Target, a ChrR-like cupin domain-containing protein: MTTNTPDQNALRNFRFDTKTVDWKDFITAGCYYKLLDVNVGARTADMIVKFDPGARCMYHRHVAPATSLVLEGELHIVDQTDTGEKLRTIKPAGTYTAGAEDDMHVEGGGENGVIVYFSMRGDSDRIYDLLDAKLNLKRAITIHDFAKDLQHWAR

Starting minibinder: GDDDLGDNPADQLRFARRLLRRLRRYMRNVRADFRVLVNYFNQHSDDDDPDARERMRAYLRNFRDNMRDFRRIERRVERIIRELEQ

Predicted starting complex, target first:
Amino acid sequence: MTTNTPDQNALRNFRFDTKTVDWKDFITAGCYYKLLDVNVGARTADMIVKFDPGARCMYHRHVAPATSLVLEGELHIVDQTDTGEKLRTIKPAGTYTAGAEDDMHVEGGGENGVIVYFSMRGDSDRIYDLLDAKLNLKRAITIHDFAKDLQHWAR
Amino acid sequence: GDDDLGDNPADQLRFARRLLRRLRRYMRNVRADFRVLVNYFNQHSDDDDPDARERMRAYLRNFRDNMRDFRRIERRVERIIRELEQ
Repeated sequence: MTTNTPDQNALRNFRFDTKTVDWKDFITAGCYYKLLDVNVGARTADMIVKFDPGARCMYHRHVAPATSLVLEGELHIVDQTDTGEKLRTIKPAGTYTAGAEDDMHVEGGGENGVIVYFSMRGDSDRIYDLLDAKLNLKRAITIHDFAKDLQHWAR
Repeated sequence: GDDDLGDNPADQLRFARRLLRRLRRYMRNVRADFRVLVNYFNQHSDDDDPDARERMRAYLRNFRDNMRDFRRIERRVERIIRELEQ
């Protein structure tokens, strides 16, 4: 007897596949995110970011001001100097930082990692810039990149 | 600067409450998607495709693990809100 196999479209249309139900890789090793909301018209994106202990994001520049709330662990902000990486700020759980345009920097997890909520609110489609080690623009990330990520799931 | 770090309790509370709403909506949507998948497999339980069953088991494990993480995060957000309300 021939039965209807599960439709591959039904499985692909499932809101989250196994990779998306897990934390998604966020730029560099040990950095992960989950999108909670994206509004293209308002140019806003809300996400939870996780850094493993000692993990650091790629060098970047916030074009859209980012407001944050540290939920677990400590968020470490570092600056690059002529003598190497220098710790600028430690933000423990409960720390709220109102949005502002940031200088180029690196963020990461403290000794026990970190989970942090970011809300980015842009004036244009460009949300942040990824930079290479020489601070040259590697890739501009737009609100449409976030929207494409969410549209990966059919409703 | 440094003066912006966590020094406006009203704004913090609004931000934390927005996170809680968005997190709960996210979790509801994940549960709804999971329910659709489970119903589909229940309706096709006689399917002889072992690959489909293994895919379902993988979804169940990942769903369970991710929901555990999100419930933990939800509890931390609720704690932050309670502390800000004091």

Every structure and binding effect described here is computed, not measured.

## Trial 1

Binder Asp4 has no steady target contact, while Arg72 forms a salt bridge with target Glu72. Does Asp4Thr + Arg72Lys improve predicted binding over the starting design, the first parent?

Prediction: No, binding weakens. Lys72 keeps the bridge and Thr4 grazes target Arg121, but binder Ile73 leaves target Ile115. That lost packing may matter, though neither swap is isolated.

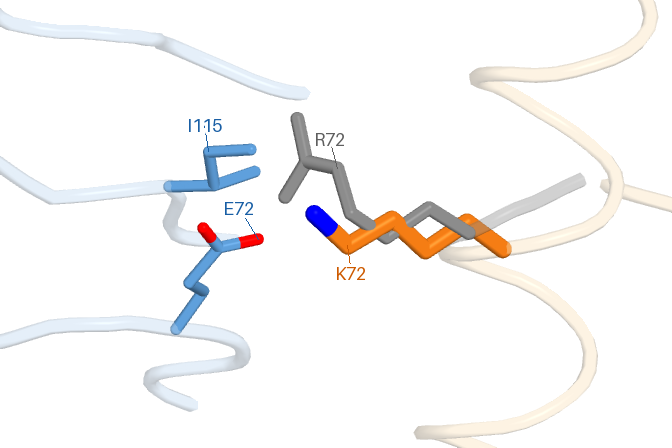
Arg72Lys, with the old side chain gray, the new one orange, and target Glu72 and Ile115 blue. Throughout, dashed lines are the polar contacts of just the one model drawn; some don't hold up in repeat predictions, and the text doesn't count them.

## Trial 2

Binder Phe15 nestles against target Thr67, Ser68, Leu69, Tyr96, Tyr117 and Ser119; binder Arg72 pairs with target Glu72. Is Phe15Tyr + Arg72Tyr predicted to strengthen or weaken binding?

Prediction: To weaken it greatly. No reliable bound arrangement emerges. Burying a hydroxyl at position 15 could be costly, as could losing the salt bridge.

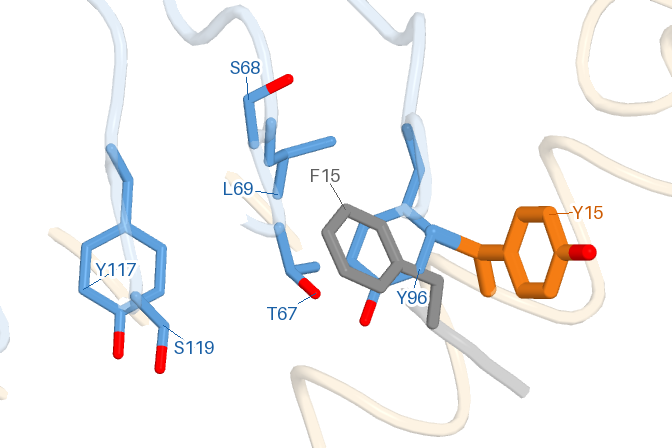
Phe15Tyr with target Thr67, Ser68, Leu69, Tyr96, Tyr117 and Ser119.

## Trial 3

Binder Leu19, in the first helix, rests against target Leu71 and Tyr117; the binder's loop residue Asp4 has no steady partner. Will Asp4His + Leu19Trp let the modelled binder engage more strongly?

Prediction: No, far less strongly. The binder cannot be placed with confidence. Tryptophan is plausibly too bulky for leucine's space, although His4 may contribute.

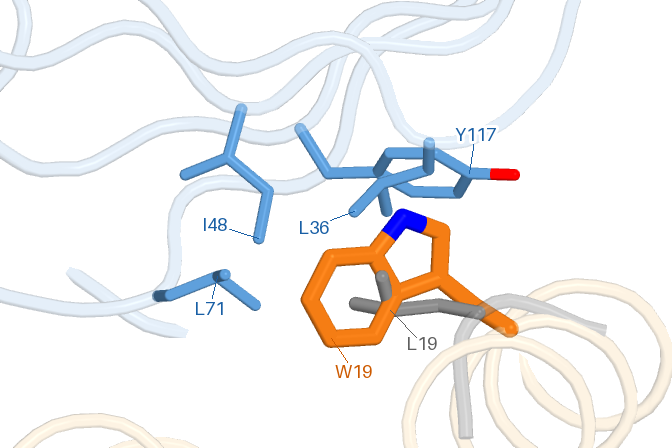
Leu19Trp laid onto the parent's pose, with target Leu36, Ile48, Leu71 and Tyr117.

## Trial 4

Binder Val30 makes no lasting contact, and Arg72 pairs with target Glu72. Which better describes Val30Ile + Arg72Tyr: a stronger predicted binder than the parent, or a weaker one?

Prediction: A weaker one. Ile30 reaches target Phe16 and Trp153, and Tyr72 hydrogen-bonds to target Glu72, while binder Arg18 loses its bond to target Ser119. Giving up the charge pair at position 72 may outweigh the new packing.

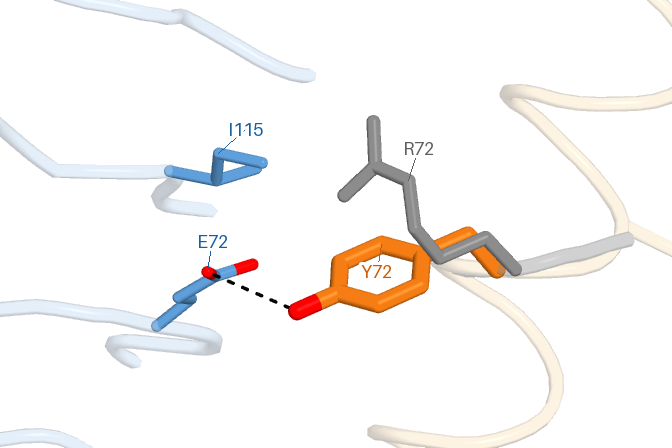
Arg72Tyr with target Glu72 and Ile115.

## Trial 5

Binder Asp49 lies in a loop, without steady target contact. Is it true that Asp49Asn is expected to bind more poorly than the parent?

Prediction: No, binding is comparable. Asn49 finds no partner either, so this charge seems unimportant. The parent stays.

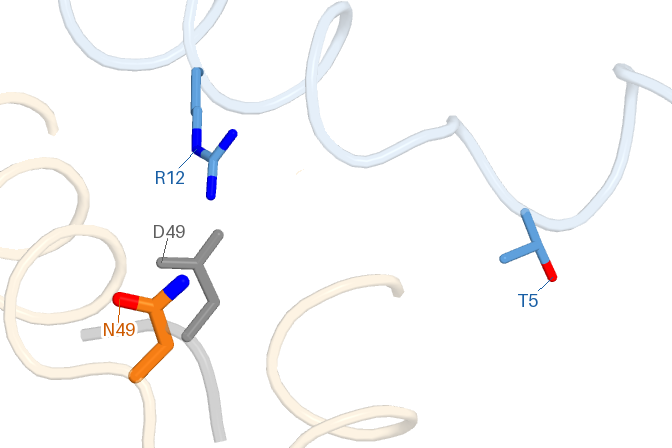
Asp49Asn with target Thr5 and Arg12.

## Trial 6

Binder Asp47, in the same loop, also lacks a regular partner. Might Asp47Glu be expected to bind more poorly?

Prediction: No; binding should be similar. The longer acid still makes no lasting contact, which probably explains the result. The swap is not kept.

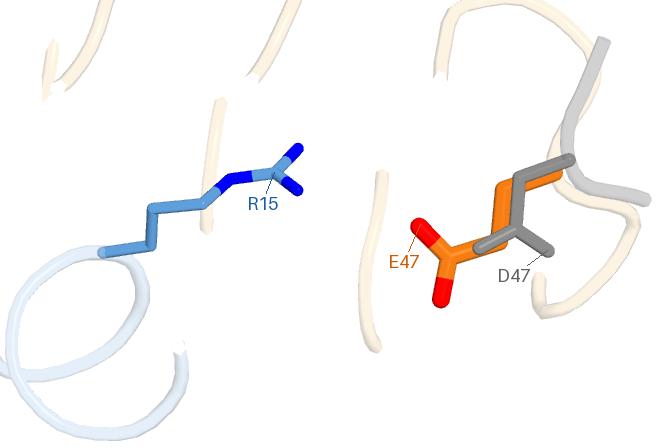
Asp47Glu with target Arg15, the parent laid onto the new pose.

## Trial 7

Binder Arg76, in the second helix, lies against target Glu72 and forms a salt bridge with it. Does Arg76Ser bring about stronger predicted binding?

Prediction: Yes, stronger binding results, and this becomes the parent. Ser76 hydrogen-bonds to target Glu72 and touches target Leu71. The binder shifts, and its Asp69 gains a salt bridge to target Lys34. A smaller side chain may let the helix settle more favorably.

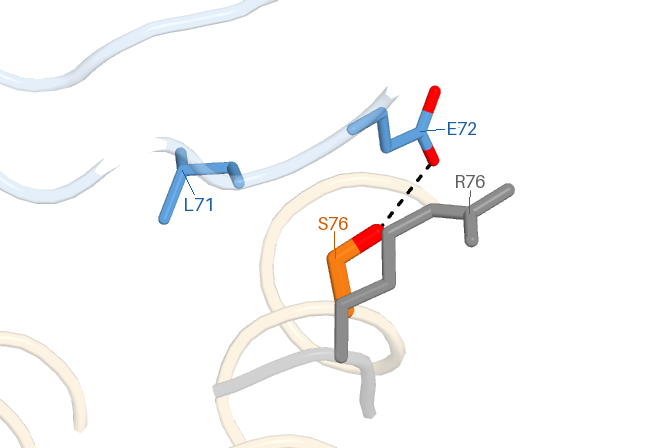
Arg76Ser with target Leu71 and Glu72.

## Trial 8

In this parent, binder Asp33 on the first helix pairs with target Lys19 and Arg155, while binder Tyr59 on the second has no steady contact. Is Asp33Glu + Tyr59Gln predicted to strengthen or weaken binding?

Prediction: To strengthen it, and both swaps carry forward. The pose moves again. Glu33 forms a salt bridge with target Arg12 and lies against target Phe16 and Trp153; Gln59 hydrogen-bonds to target Asp17 and Thr18, including the latter's backbone. Glutamate's reach and glutamine's amide may both help, but their contributions cannot be separated.

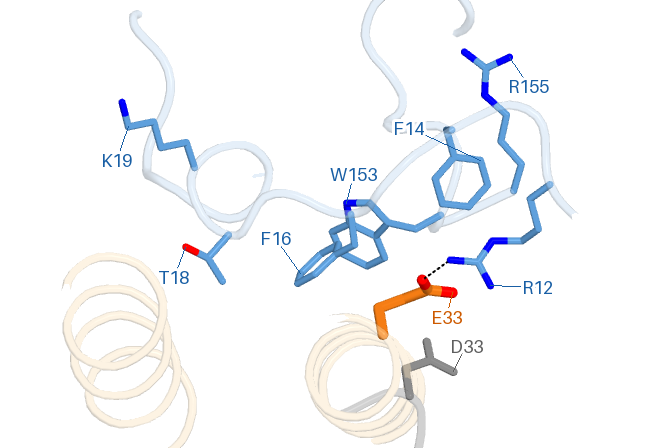
Asp33Glu with target residues including Arg12, Phe16, Lys19, Trp153 and Arg155.

## Trial 9

On the binder's first helix, Val30 touches target Val21 and Trp153, and Leu37 touches target Phe16. Will Val30His + Leu37Gln let the modelled binder engage more strongly?

Prediction: No, less strongly. Gln37 bonds to the backbone of target Arg15 and Phe16, but His30 only brushes the target. The binder shifts and its Gln59 loses the bond to target Asp17. Poorer hydrophobic packing is a possible cause.

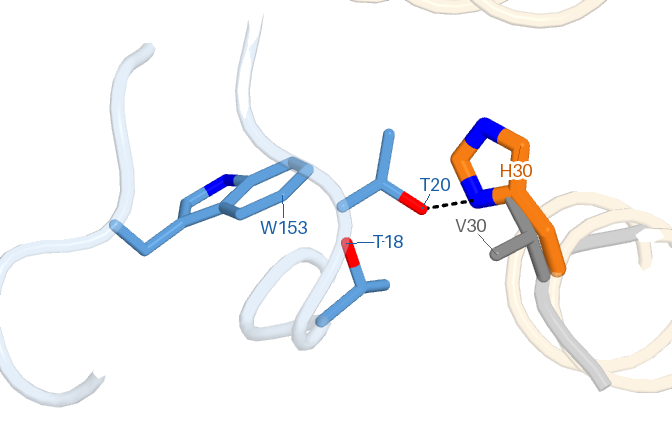
Val30His with target Thr18, Thr20 and Trp153, the parent laid onto the new pose.

## Trial 10

Binder Leu37 leans on target Phe16. Which better describes Leu37Gln alone: a stronger predicted binder or a weaker one?

Prediction: Neither; it binds equivalently, and the parent stays. A hydrogen bond to the backbone of target Phe16 apparently offsets the lost packing. This points to His30 as the previous trial's liability.

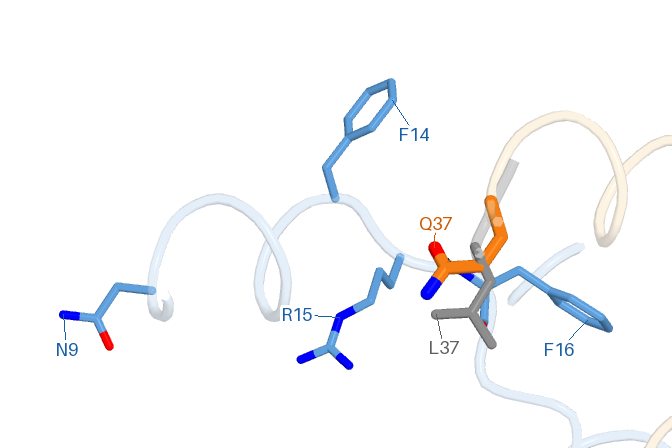
Leu37Gln with target Asn9, Phe14, Arg15 and Phe16.

## Trial 11

Binder Val30 meets target Val21 and Trp153, while binder Met56, in the second helix, has no steady contact. Is it true that Val30His + Met56Phe is expected to bind more poorly?

Prediction: Yes, it is. Phe56 finds no partner, and His30 rests on target Thr18 and Val21. Binder Phe34 loses target Thr18 and binder Gln59 loses hydrogen bonds, suggesting that histidine disturbs this patch.

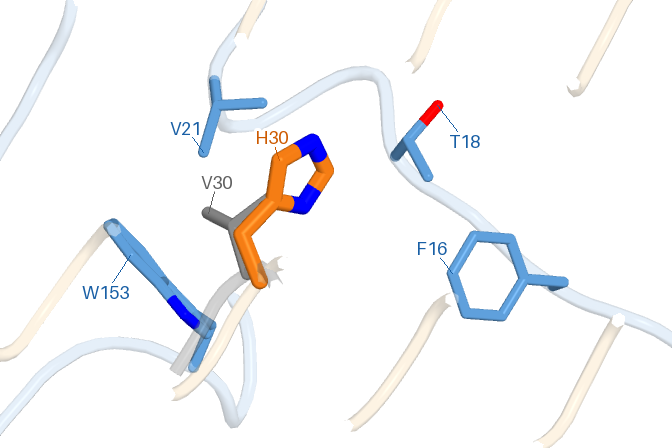
Val30His with target Phe16, Thr18, Val21 and Trp153.

## Trial 12

Might Val30His alone, replacing the binder valine that touches target Val21 and Trp153, be expected to bind more poorly?

Prediction: Yes, poorer binding is expected. His30 contacts target Phe16 and Val21 in a shifted pose. All the His30 variants separate binder Phe34 from target Thr18 and break binder Gln59's bond to target Asp17. The larger, more polar ring probably fits less well than valine.

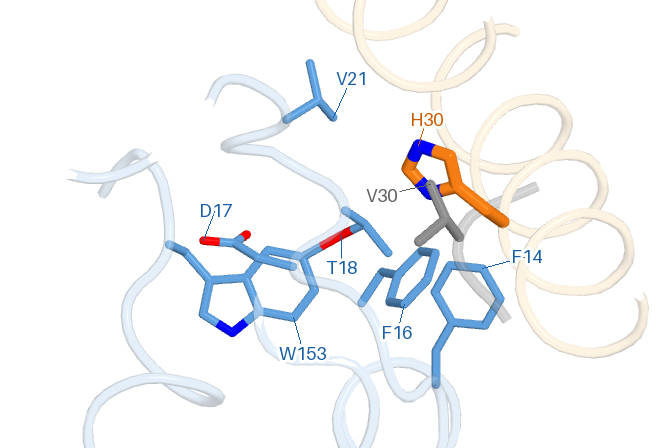
Val30His with target Phe14, Phe16, Asp17, Thr18, Val21 and Trp153.

## Trial 13

Binder Arg22, in the first helix, forms salt bridges with target Asp37 and Asp46 but sits near the target's like-charged Arg121. Does Arg22Leu bring about stronger predicted binding?

Prediction: No; binding about matches the parent, which stays. Leu22 lies against target Leu36, Asp37 and Asp46, while binder Arg18 and Arg25 take over the bridges. That handover, with less repulsion, may cancel the loss.

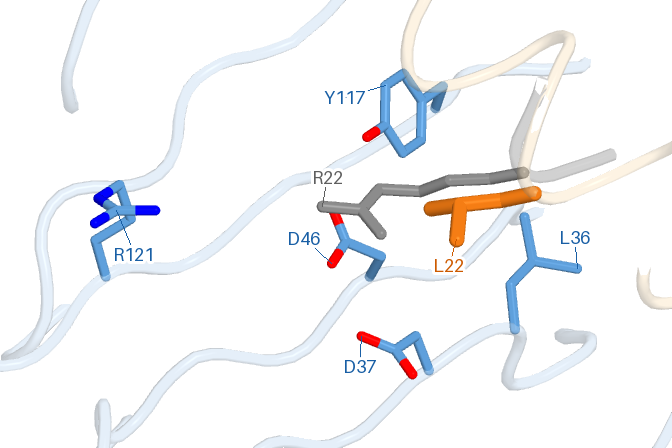
Arg22Leu with target Leu36, Asp37, Asp46, Tyr117 and Arg121.

## Trial 14

Binder Phe41, in the first helix, has no steady target contact. Is Phe41His predicted to strengthen or weaken binding?

Prediction: To weaken it. His41 has no partner either, so the contacts do not explain this. Phenylalanine might support the binder's own fold.

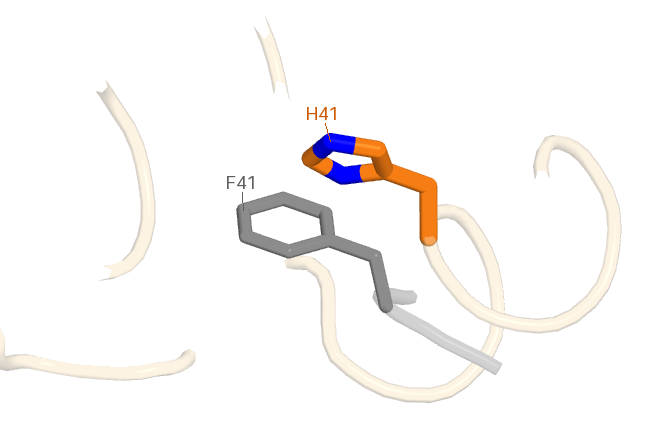
Phe41His, with no target residue close enough to draw.

## Trial 15

Binder Leu23, in the first helix, grazes target Ile48, and binder Gln59 hydrogen-bonds to target Asp17 and Thr18. Will Leu23Ile + Gln59Tyr let the modelled binder engage more strongly?

Prediction: No, far less strongly. Ile23 makes no lasting contact, and Tyr59 trades the hydrogen bonds for packing against target Phe16. The binder shifts, pulling its Tyr26 off target Leu36 and Trp153. Losing the amide likely matters, though isoleucine's branching could also unsettle the helix.

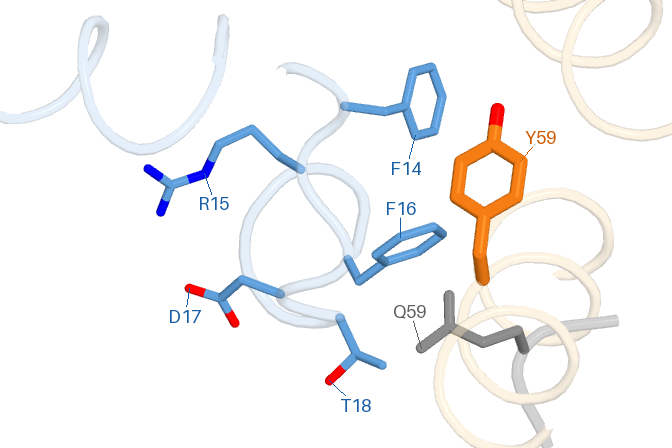
Gln59Tyr with target Phe14, Arg15, Phe16, Asp17 and Thr18.

## What does this target want from a binder?

The best design carries Asp33Glu + Tyr59Gln + Arg76Ser and is predicted to bind far better than the start, with a confidently modelled interface: GDDDLGDNPADQLRFARRLLRRLRRYMRNVRAEFRVLVNYFNQHSDDDDPDARERMRAQLRNFRDNMRDFRRIERSVERIIRELEQ

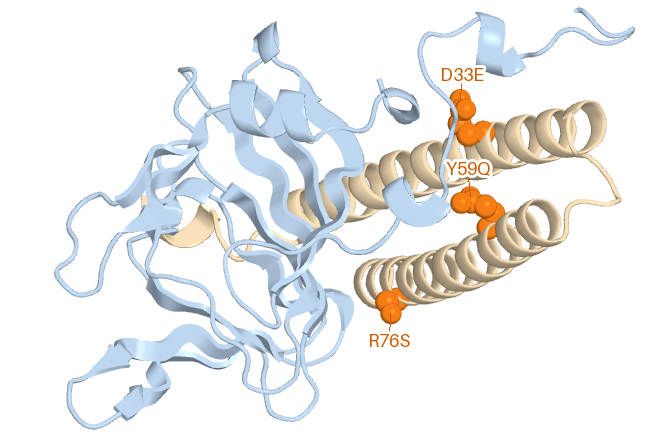
The final complex, target pale blue and binder pale orange, with side chains that differ from the start as orange spheres.

The predictions favor well-fitted hydrophobic side chains along the binder's first helix: Phe15 against target Leu69, Tyr96 and Tyr117, Leu19 against target Leu71, and compact Val30 against target Val21 and Trp153.

Around these they favor polar binder residues: Glu33 reaching target Arg12, Gln59 bonding to target Asp17 and Thr18, and Arg72 with small Ser76 at target Glu72. Binder position 22 tolerates leucine and 37 glutamine, while conservative loop swaps at 47 and 49 change little.

They disfavor histidine at binder positions 30 and 41. Tyr15, Trp19, Ile23, a return to Tyr59 and replacements for Arg72 also look risky in the binder, though each is tested only alongside another swap.